Nanobody variants against 3-dehydroquinate dehydratase

The target is bacterial 3-dehydroquinate dehydratase: MRVLVIHGPNLQLLGTREPEIYGRTTLQAIDGRLRALGRALGAFVECRQSNHEGEIVAWIGAAPGQFDGLILNPAAYTHTSVAIRDALAAVGLPAVEVHLSNVHRREAFRRRSLVAPVVLGTVSGLGALGYELALVGLLAHLRGQAVADAFGGLAGDGGNSGAAGGFGKSGGENPALKAPELGEKNR

The starting nanobody, numbered sequentially along its chain, is: EVQLVESGGGLVQPGRSLTLSCAASGFTISSYSMTWYRQAPGKQRELVAFIIDDRTYSADSVKGRFTISRDNAKNSIYLQMNSLRPEDTALYYCAARRRLIINYGRAQYYWGQGTQVTVSS

Modelled complex:
């Protein structure tokens, strides 16, 4: 299991900016705890931060075939970025949205998340712990959903369209199910 | 059998244009999000452009030069590449994903094998 964690604008300032709202935990400490928790749970966790919408979109867009799921704190882009929303919808990876503070205590325009409708779930208001809870929840989803898919139909057997939202799945021997690999020299 | 087949790659001079195609078979692209990627040897794969619900996005490195489009009648997507530069040299390939995450398992993607684009004098 491979998880990409993306921190949005100004989160590199955690630990000094508005500690009464965001706490005193640094971003480096959050990332260290996430990597350690990932190792304990048998997952690889990669963490990235950017202030630039286009870079965040690029990372989300490139995640398929490299990562199994996403954790995203979009920060200020939560309320404004259709591009990030559309990237999440386009790649279709399970993602958990994280906010350090309770978004419902904010100004009215800051309560609405453009990201929330296209993610698996949201963890809000639990400070730095929210990232660890998101990782545990995301991994449980990825592992439990692989088992649960067997109830709706066999993995890779093709079309099962049960009324409750069952899905047909393509088999694993299809070359289109594997991303192209370049250069053995880069191993 | 599901397939994505890219075509239209080749050797072109800097400043010229090229149109890539990605033809899908075994599924109907209208229900899918479609993405162009590129990867140069020794570099990580990068997003070039995507289309979902008739909305398009082009990566910052190609914005204003590359445009993704979809033709549902031909079950194909295209990448119009204008003002090509040597740094655009890469294997270009498409991928497809259903737009809605169901609450089951890991995401499944359909991948093309790619078409080479080489931009040099």
């Amino acid at each position: 299991m491979r998880v990409l964690v993306i921190h949005g604008p100004n989160l590199q300032l955690l630990g000094t900016r508005e500690p009464e709202i965001y706490g005193r935990t640094t971003l480096q400490a959050i990332d260290g705890r996430l990597r350690a928790l990932g190792r304990a749970l048998g997952a690889f966790v990669e963490c990235r931060q950017s202030n630039h919408e286009g870079e965040i979109v690029a990372w989300i867009g490139a995640a398929p075939g490299q990562f199994d799921g996403l954790i995203l704190n979009p920060a200020a882009y939560t309320h404004t970025s259709v591009a990030i929303r559309d990237a999440l919808a386009a790649v279709g990876l399970p993602a958990v949205e994280v906010h350090l503070s309770n978004v419902h205590r904010r100004e009215a325009f800051r309560r609405r998340s453009l990201v929330a409708p296209v993610v698996l779930g949201t963890v809000s208001g639990l400070g730095a712990l929210g990232y660890e809870l998101a990782l545990v929840g995301l991994l449980a989803h990825l592992r439990g959903q692989a088992v649960a898919d067997a109830f709706g139909g066999l993995a890779g057997d093709g079309g099962n369209s049960g009324a409750a939202g069952g899905f047909g799945k393509s088999g694993g021997e299809n070359p289109a199910l594997k991303a192209p690999e370049l250069g053995e020299k880069n191993r | 059998e599901v397939q994505l087949v890219e075509s239209g790659g080749g050797l072109v001079q800097p400043g010229r244009s090229l149109t890539l195609s990605c033809a899908a078979s075994g599924f109907t692209i209208s229900s899918y999000s479609m993405t162009w990627y590129r990867q140069a040897p020794g570099k990580q794969r990068e997003l070039v452009a995507f289309i979902i619900d008739d909305r398009t996005y082009s990566a910052d490195s190609v914005k204003g030069r590359f445009t993704i489009s979809r033709d549902n009648a031909k079950n194909s997507i295209y990448l119009q590449m204008n003002s090509l530069r040597p740094e655009d040299t890469a294997l270009y390939y498409c991928a497809a994903r259903r737009r809605l995450i169901i609450n089951y398992g890991r995401a499944q993607y359909y991948w093309g094998q790619g078409t080479q684009v080489t931009v040099s004098s």

Every structure and outcome here is a computed prediction, with no binding measurement behind it.

Q: The starting design is the first baseline. In its CDR2, I52 rests against target D86 and A89, and in CDR3, Y104 grazes target H141 and Q145. What do the swaps I52W and Y104R do?

A: The pair is expected to hurt. No reliable binding pose emerges, so contacts cannot explain the result. Tryptophan may be too bulky here, but neither swap is tested alone.

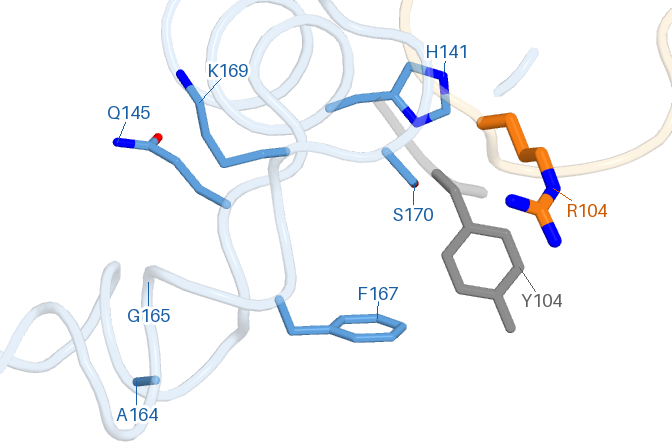
Y104R near target H141 and Q145, with the old side chain in gray, the new one in orange and target residues in blue. Each close-up shows one of several predicted models, with close polar atoms joined by dashes; some don't hold up in repeat predictions, and the text doesn't count them.

Q: Binder R97 lies against target G92 and hydrogen bonds to its backbone, while binder R99 only brushes target A89. How does CDR3 take two aromatic swaps, R97W and R99Y?

A: This variant is expected to be a weaker binder. Its placement on the target is uncertain, though two large rings may be hard to fit against this stretch of small residues.

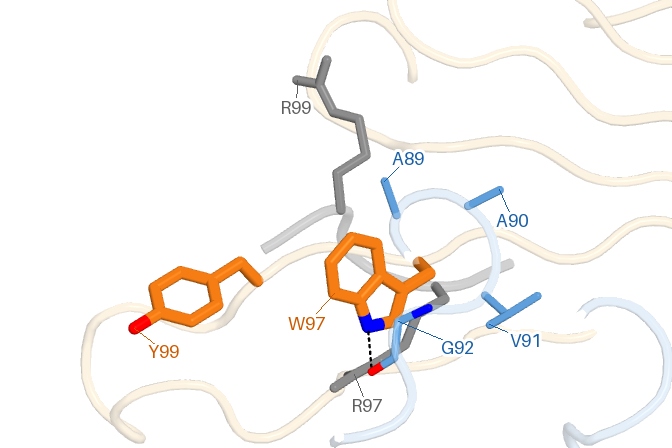
R97W and R99Y beside target A89, A90, V91 and G92.

Q: The ring of F50, in the binder's CDR2, covers target D86, A87 and A90. What happens with F50I?

A: The swap is expected to hurt badly, and no dependable pose remains. Isoleucine is also hydrophobic, so shape probably matters: a broad ring can lie over the alanines of a helix in a way that a shorter, branched chain cannot.

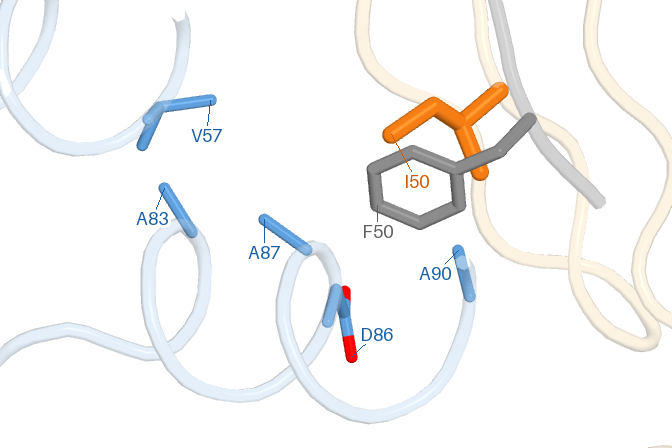
F50I with target D86, A87 and A90.

Q: The next step is R97V alone, replacing the long, charged side chain at target G92 with a short, nonpolar one. How does it fare?

A: It is expected to be a much stronger binder and becomes the baseline. The pose shifts, the hydrogen bond to target G92 goes, and binder V97 sits against target V91. A compact side chain probably lets the loop settle at the end of this helix without burying a charge.

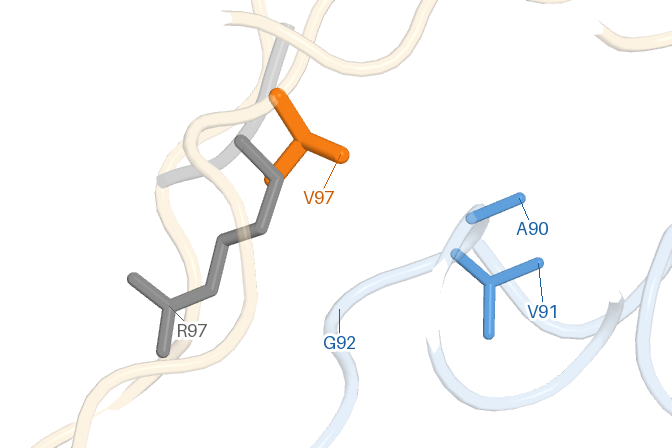
R97V next to target A90, V91 and G92.

Q: Binder L100 skims target G92. Binder Y109 contacts target P64, V91 and L93 and hydrogen bonds to the V91 backbone. What follows from L100N with Y109M?

A: Together they are expected to help, and both enter the baseline. Binder N100 has no steady contact, and M109 keeps only target P64. In a shifted pose, binder Q44 hydrogen bonds to target Q66, binder R55 reaches target V82, and binder V97 adds target A90. Some packing is lost, including binder I52 on target A89 and binder W111 on target P64. The benefit may lie in this repositioning, and neither swap can take sole credit.

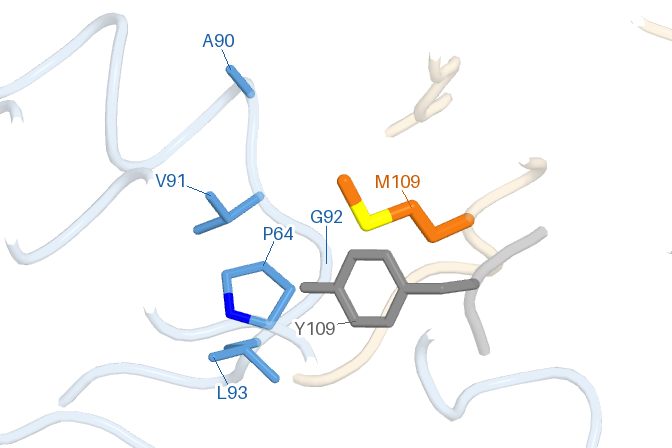
Y109M with target P64, V91 and L93.

Q: Binder V97 now sits on target A90, V91 and G92, while binder G105 lightly touches target G92, L93, P94, L120 and H141. What is the effect of V97R with G105P?

A: A much weaker binder is expected, with no trustworthy pose. Arginine may disturb the close fit of valine, and the part played by proline cannot be separated out.

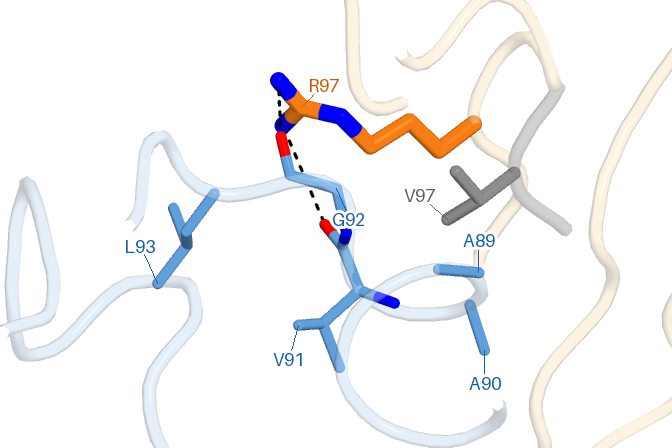
V97R beside target residues A89 through L93.

Q: In the baseline, binder M109 touches target P64, and binder V97 covers target A90 to G92. What if V97R is paired with M109Y?

A: This step is expected to hurt greatly. Binder R97 hydrogen bonds to the backbone of target V91 and G92, and binder Y109 regains its earlier contacts. The pose moves, however, breaking the hydrogen bonds from binder Q44 to target Q66 and from binder A107 to target G92. The new bonds may not repay the cost of stripping water from arginine.

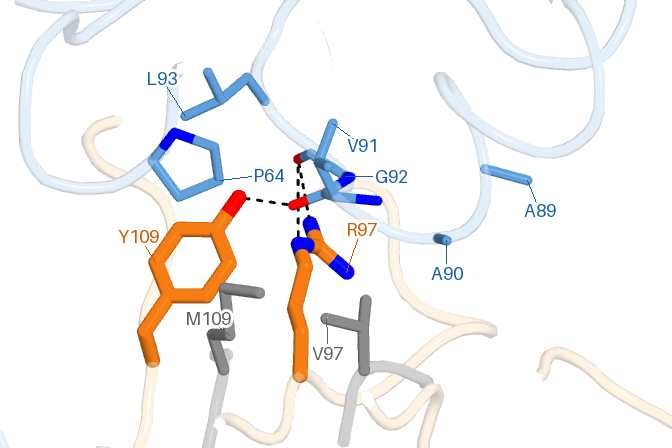
M109Y and V97R with target P64, V91, G92 and L93.

Q: Binder R99 leans on target A89, and binder R106 forms a salt bridge with target D68 while touching target P94. Binder G105 makes only glancing contacts, and Y110 has no steady partner. How do R99S, G105N, R106K and Y110V fare?

A: The result is expected to be a far weaker binder. Binder S99, K106 and V110 hold no steady contact, and N105 just brushes target H141. Binder Y104 gains target L120 and H141 in a shifted pose. Lysine keeps the charge but not the salt bridge, which may account for part of the loss.

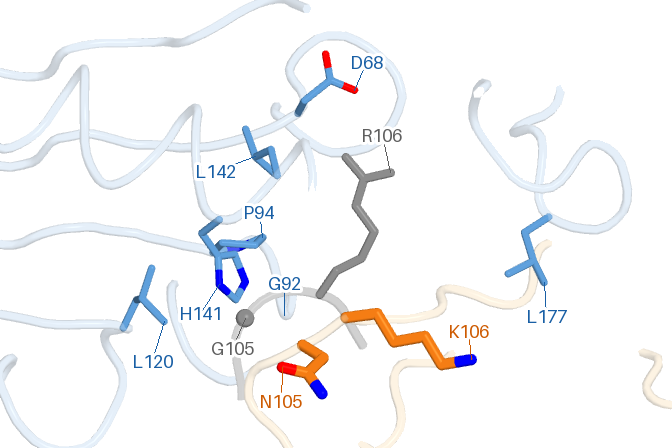
R106K and G105N near target D68, P94 and H141.

Q: What does V97R do by itself, replacing the valine that lies on target A90, V91 and G92?

A: It is expected to hurt severely. Binder R97 touches target G92 and hydrogen bonds to the target A89 backbone. As the pose shifts, binder R106 loses its salt bridge to target D68, and binder A107 loses its bond to target G92. This step isolates the arginine, which probably needs more room than the site offers and displaces the rest of CDR3.

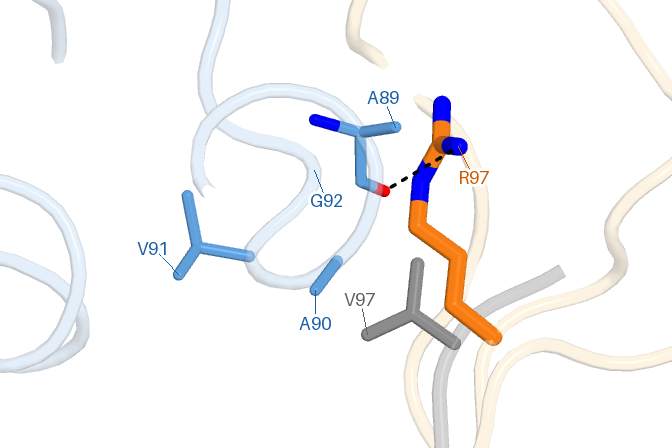
V97R with target A89, A90, V91 and G92.

Q: Binder A107 shares a backbone-to-backbone hydrogen bond with target G92, which binder V97 also touches. What comes of V97R plus A107P?

A: The variant is expected to be a much weaker binder, and it cannot be placed with confidence. Proline has no backbone NH to donate, but V97R alone is already very costly, so this says little about A107P.

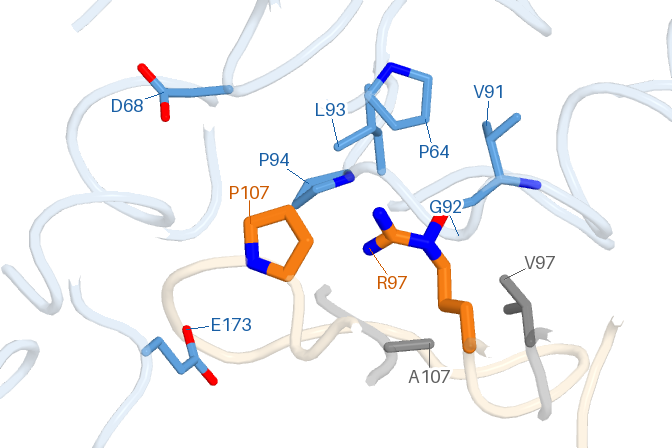
V97R and A107P near target V91, G92, L93 and P94.

Q: Binder G105 has no side chain and passes lightly over target G92 to P94, L120 and H141. What does G105H do?

A: The swap is expected to hurt. Binder H105 merely grazes target H141 and adds no firm contact. Its polar ring may be a poor match for this largely nonpolar patch.

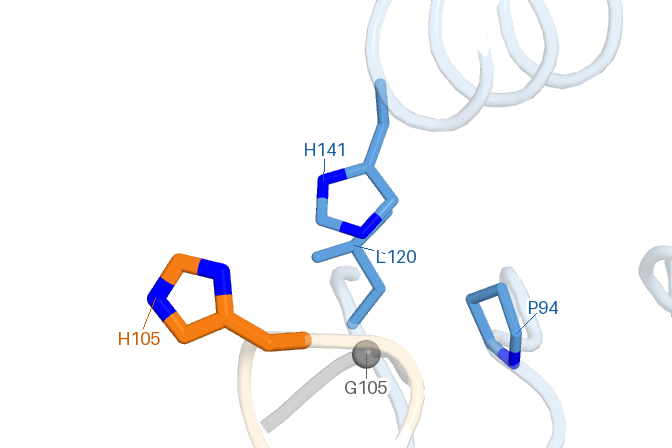
G105H with target P94, L120 and H141.

Q: Y57, in the binder's CDR2, lies against target V57 and A83. How does Y57E compare with the baseline?

A: A far weaker binder is expected, and no clear pose is found. The likely reason is that glutamate removes the ring's packing surface and brings a charge to two nonpolar helix residues.

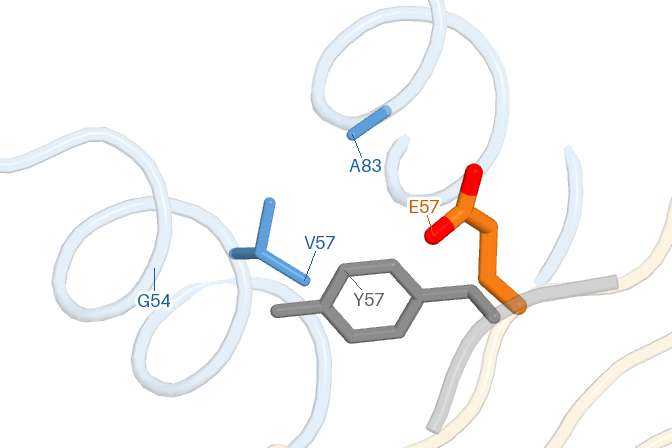
Y57E beside target G54, V57 and A83.

Q: Binder R55 touches target V82 and forms a salt bridge with target D86, and binder Y104 skims target P117 and L120. Binder V97 lies on target A90 to G92, and binder R106 holds target D68 and P94. What do R55K, V97H, Y104N and R106V do?

A: They are expected to hurt a great deal. Binder K55 keeps the salt bridge, H97 contacts and hydrogen bonds to the target backbone from A90 to G92, and N104 brushes target H141. Binder V106 has no steady partner, and the pose moves. Extra bulk at position 97 and the lost bridge to target D68 are both plausible causes.

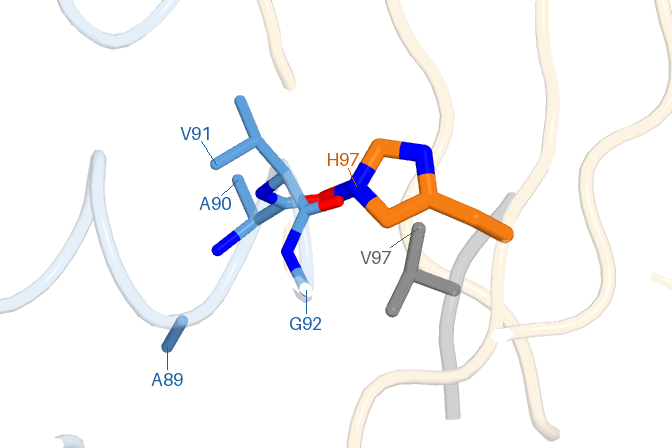
V97H against target A89, A90, V91 and G92.

Q: Binder T35 just reaches target A90, and binder F50 covers target D86, A87 and A90. Binder R106 engages target D68 and P94, while binder Q108 has no lasting contact. What about T35V, F50G, R106W and Q108I?

A: This set is expected to give a much weaker binder, with no reliable pose. Removing the ring at position 50 is a likely contributor, given F50I, though the other swaps may add to it.

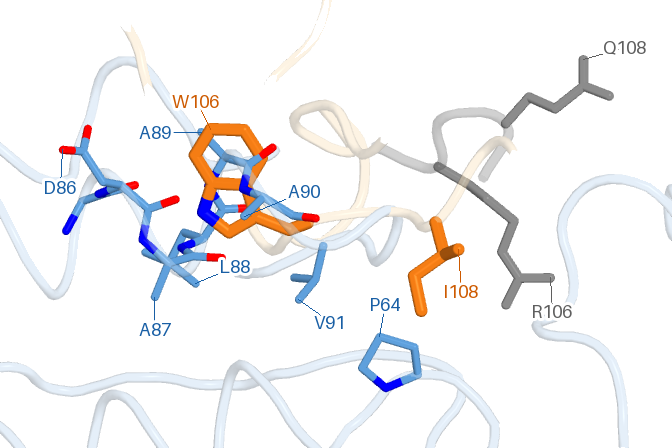
R106W and Q108I, with the variant laid onto the baseline's pose, shown with target P64 and R85 through V91.

Q: Binder F50, R55 and V97 line the target from V82 to G92, and binder Y110 has no steady contact. How does the design respond to F50M, R55Y, V97A and Y110D?

A: The step is expected to hurt heavily, and the pose is unresolved. It removes both the phenylalanine ring and the positive charge facing target D86, which may be enough to explain it. Alanine at position 97 cannot be judged from this mixture.

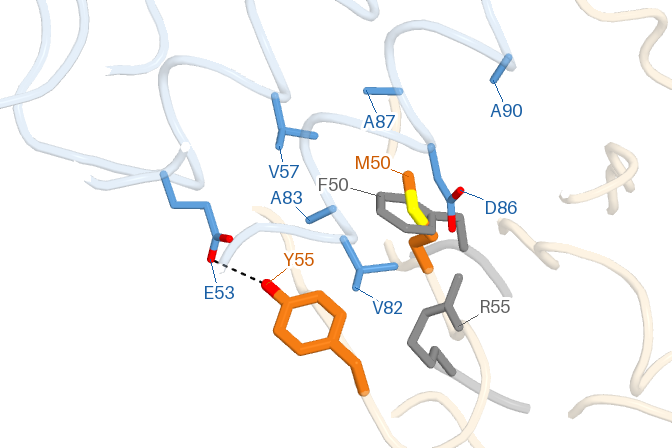
F50M and R55Y near target V82, D86, A87 and A90.

Q: V97W keeps a hydrophobic residue where valine meets target A90, V91 and G92, but enlarges it. What is the outcome?

A: It is expected to be a much weaker binder. Binder W97 touches the same residues, and binder Y104 gains a backbone hydrogen bond to target H141, but binder A107 loses its bond to target G92. Since an uncharged residue also fares poorly, size seems to matter at position 97.

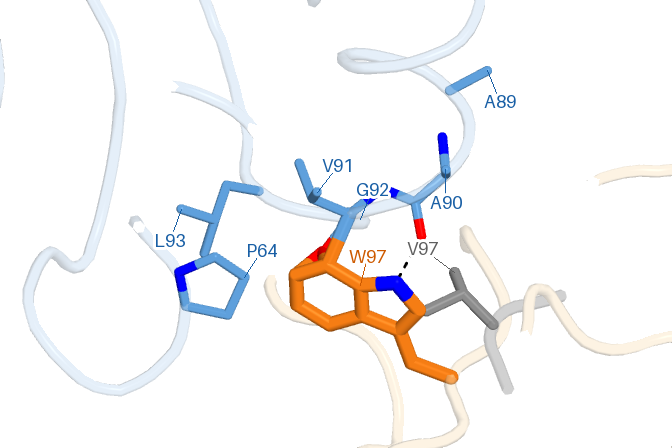
V97W with target A90, V91, G92 and L93.

Q: Binder Y104 and G105 lightly touch the patch around target L120, binder A107 bonds to the target G92 backbone, and binder M109 touches target P64. What do Y104N, G105P, A107P and M109Y do together?

A: They are expected to help, and all four join the baseline. In a shifted pose, binder P105 sits on target H141 and L142, binder P107 meets target P94, and binder N104 grazes target P94 and H141. Binder Y109 again spans target P64, V91 and L93 and bonds to the V91 backbone, while binder Q44 loses target Q66. The prolines may stiffen CDR3 while adding nonpolar contact, but no swap is isolated. Each appears earlier in a losing variant with arginine or histidine at position 97, which may have masked any benefit.

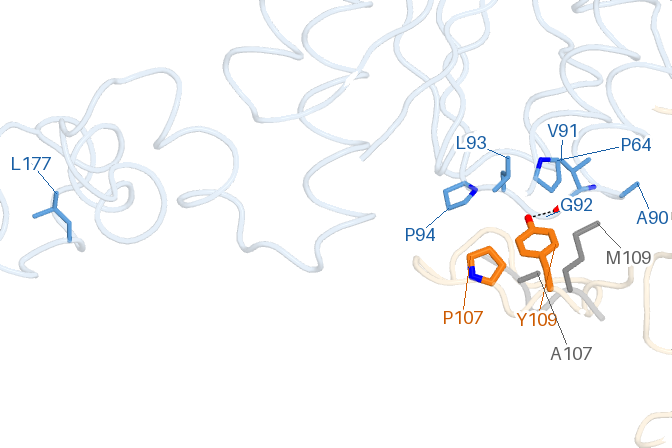
M109Y and A107P with target P64, V91, L93 and P94.

That design is the best overall and is expected to be a much stronger binder than the start. It carries R97V, L100N, Y104N, G105P and A107P, with tyrosine back at position 109: EVQLVESGGGLVQPGRSLTLSCAASGFTISSYSMTWYRQAPGKQRELVAFIIDDRTYSADSVKGRFTISRDNAKNSIYLQMNSLRPEDTALYYCAAVRRNIINNPRPQYYWGQGTQVTVSS

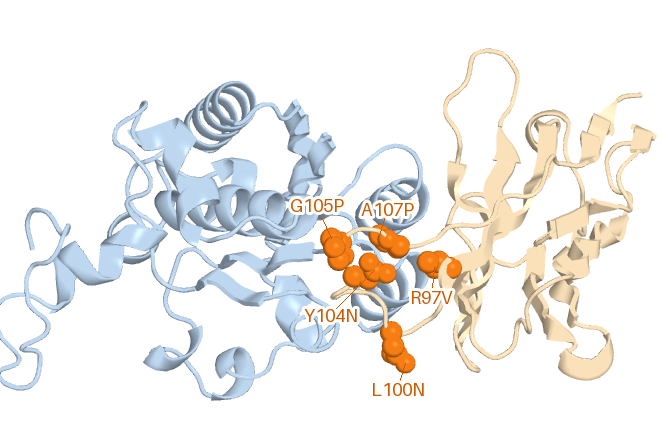
The whole final complex, with the target in pale blue, the binder in pale orange and side chains that differ from the start as orange spheres.

The predictions favor a binder that covers this target's small nonpolar residues and hydrogen bonds to its exposed backbone. In CDR2, that means aromatic F50 and Y57 over the helices, a medium-sized hydrophobic I52, and a positive R55 facing target D86. Binder S33, Y37, R45 and Y109 bond to the backbone of target A90, G61, P64 and V91, respectively. In CDR3, P105, P107 and Y109 are favored as a set with N104, while binder I102 rests on target V118 and framework W111 on target P64.

At binder position 97 the predictions favor compact valine, perhaps mainly for the room it leaves, since it is not among the final design's main contacts. They disfavor arginine or tryptophan there, loss of the ring at 50, glutamate at 57 and histidine at 105. Extra hydrogen bonds are not expected to help when the side chain making them pushes the rest of the loop out of place.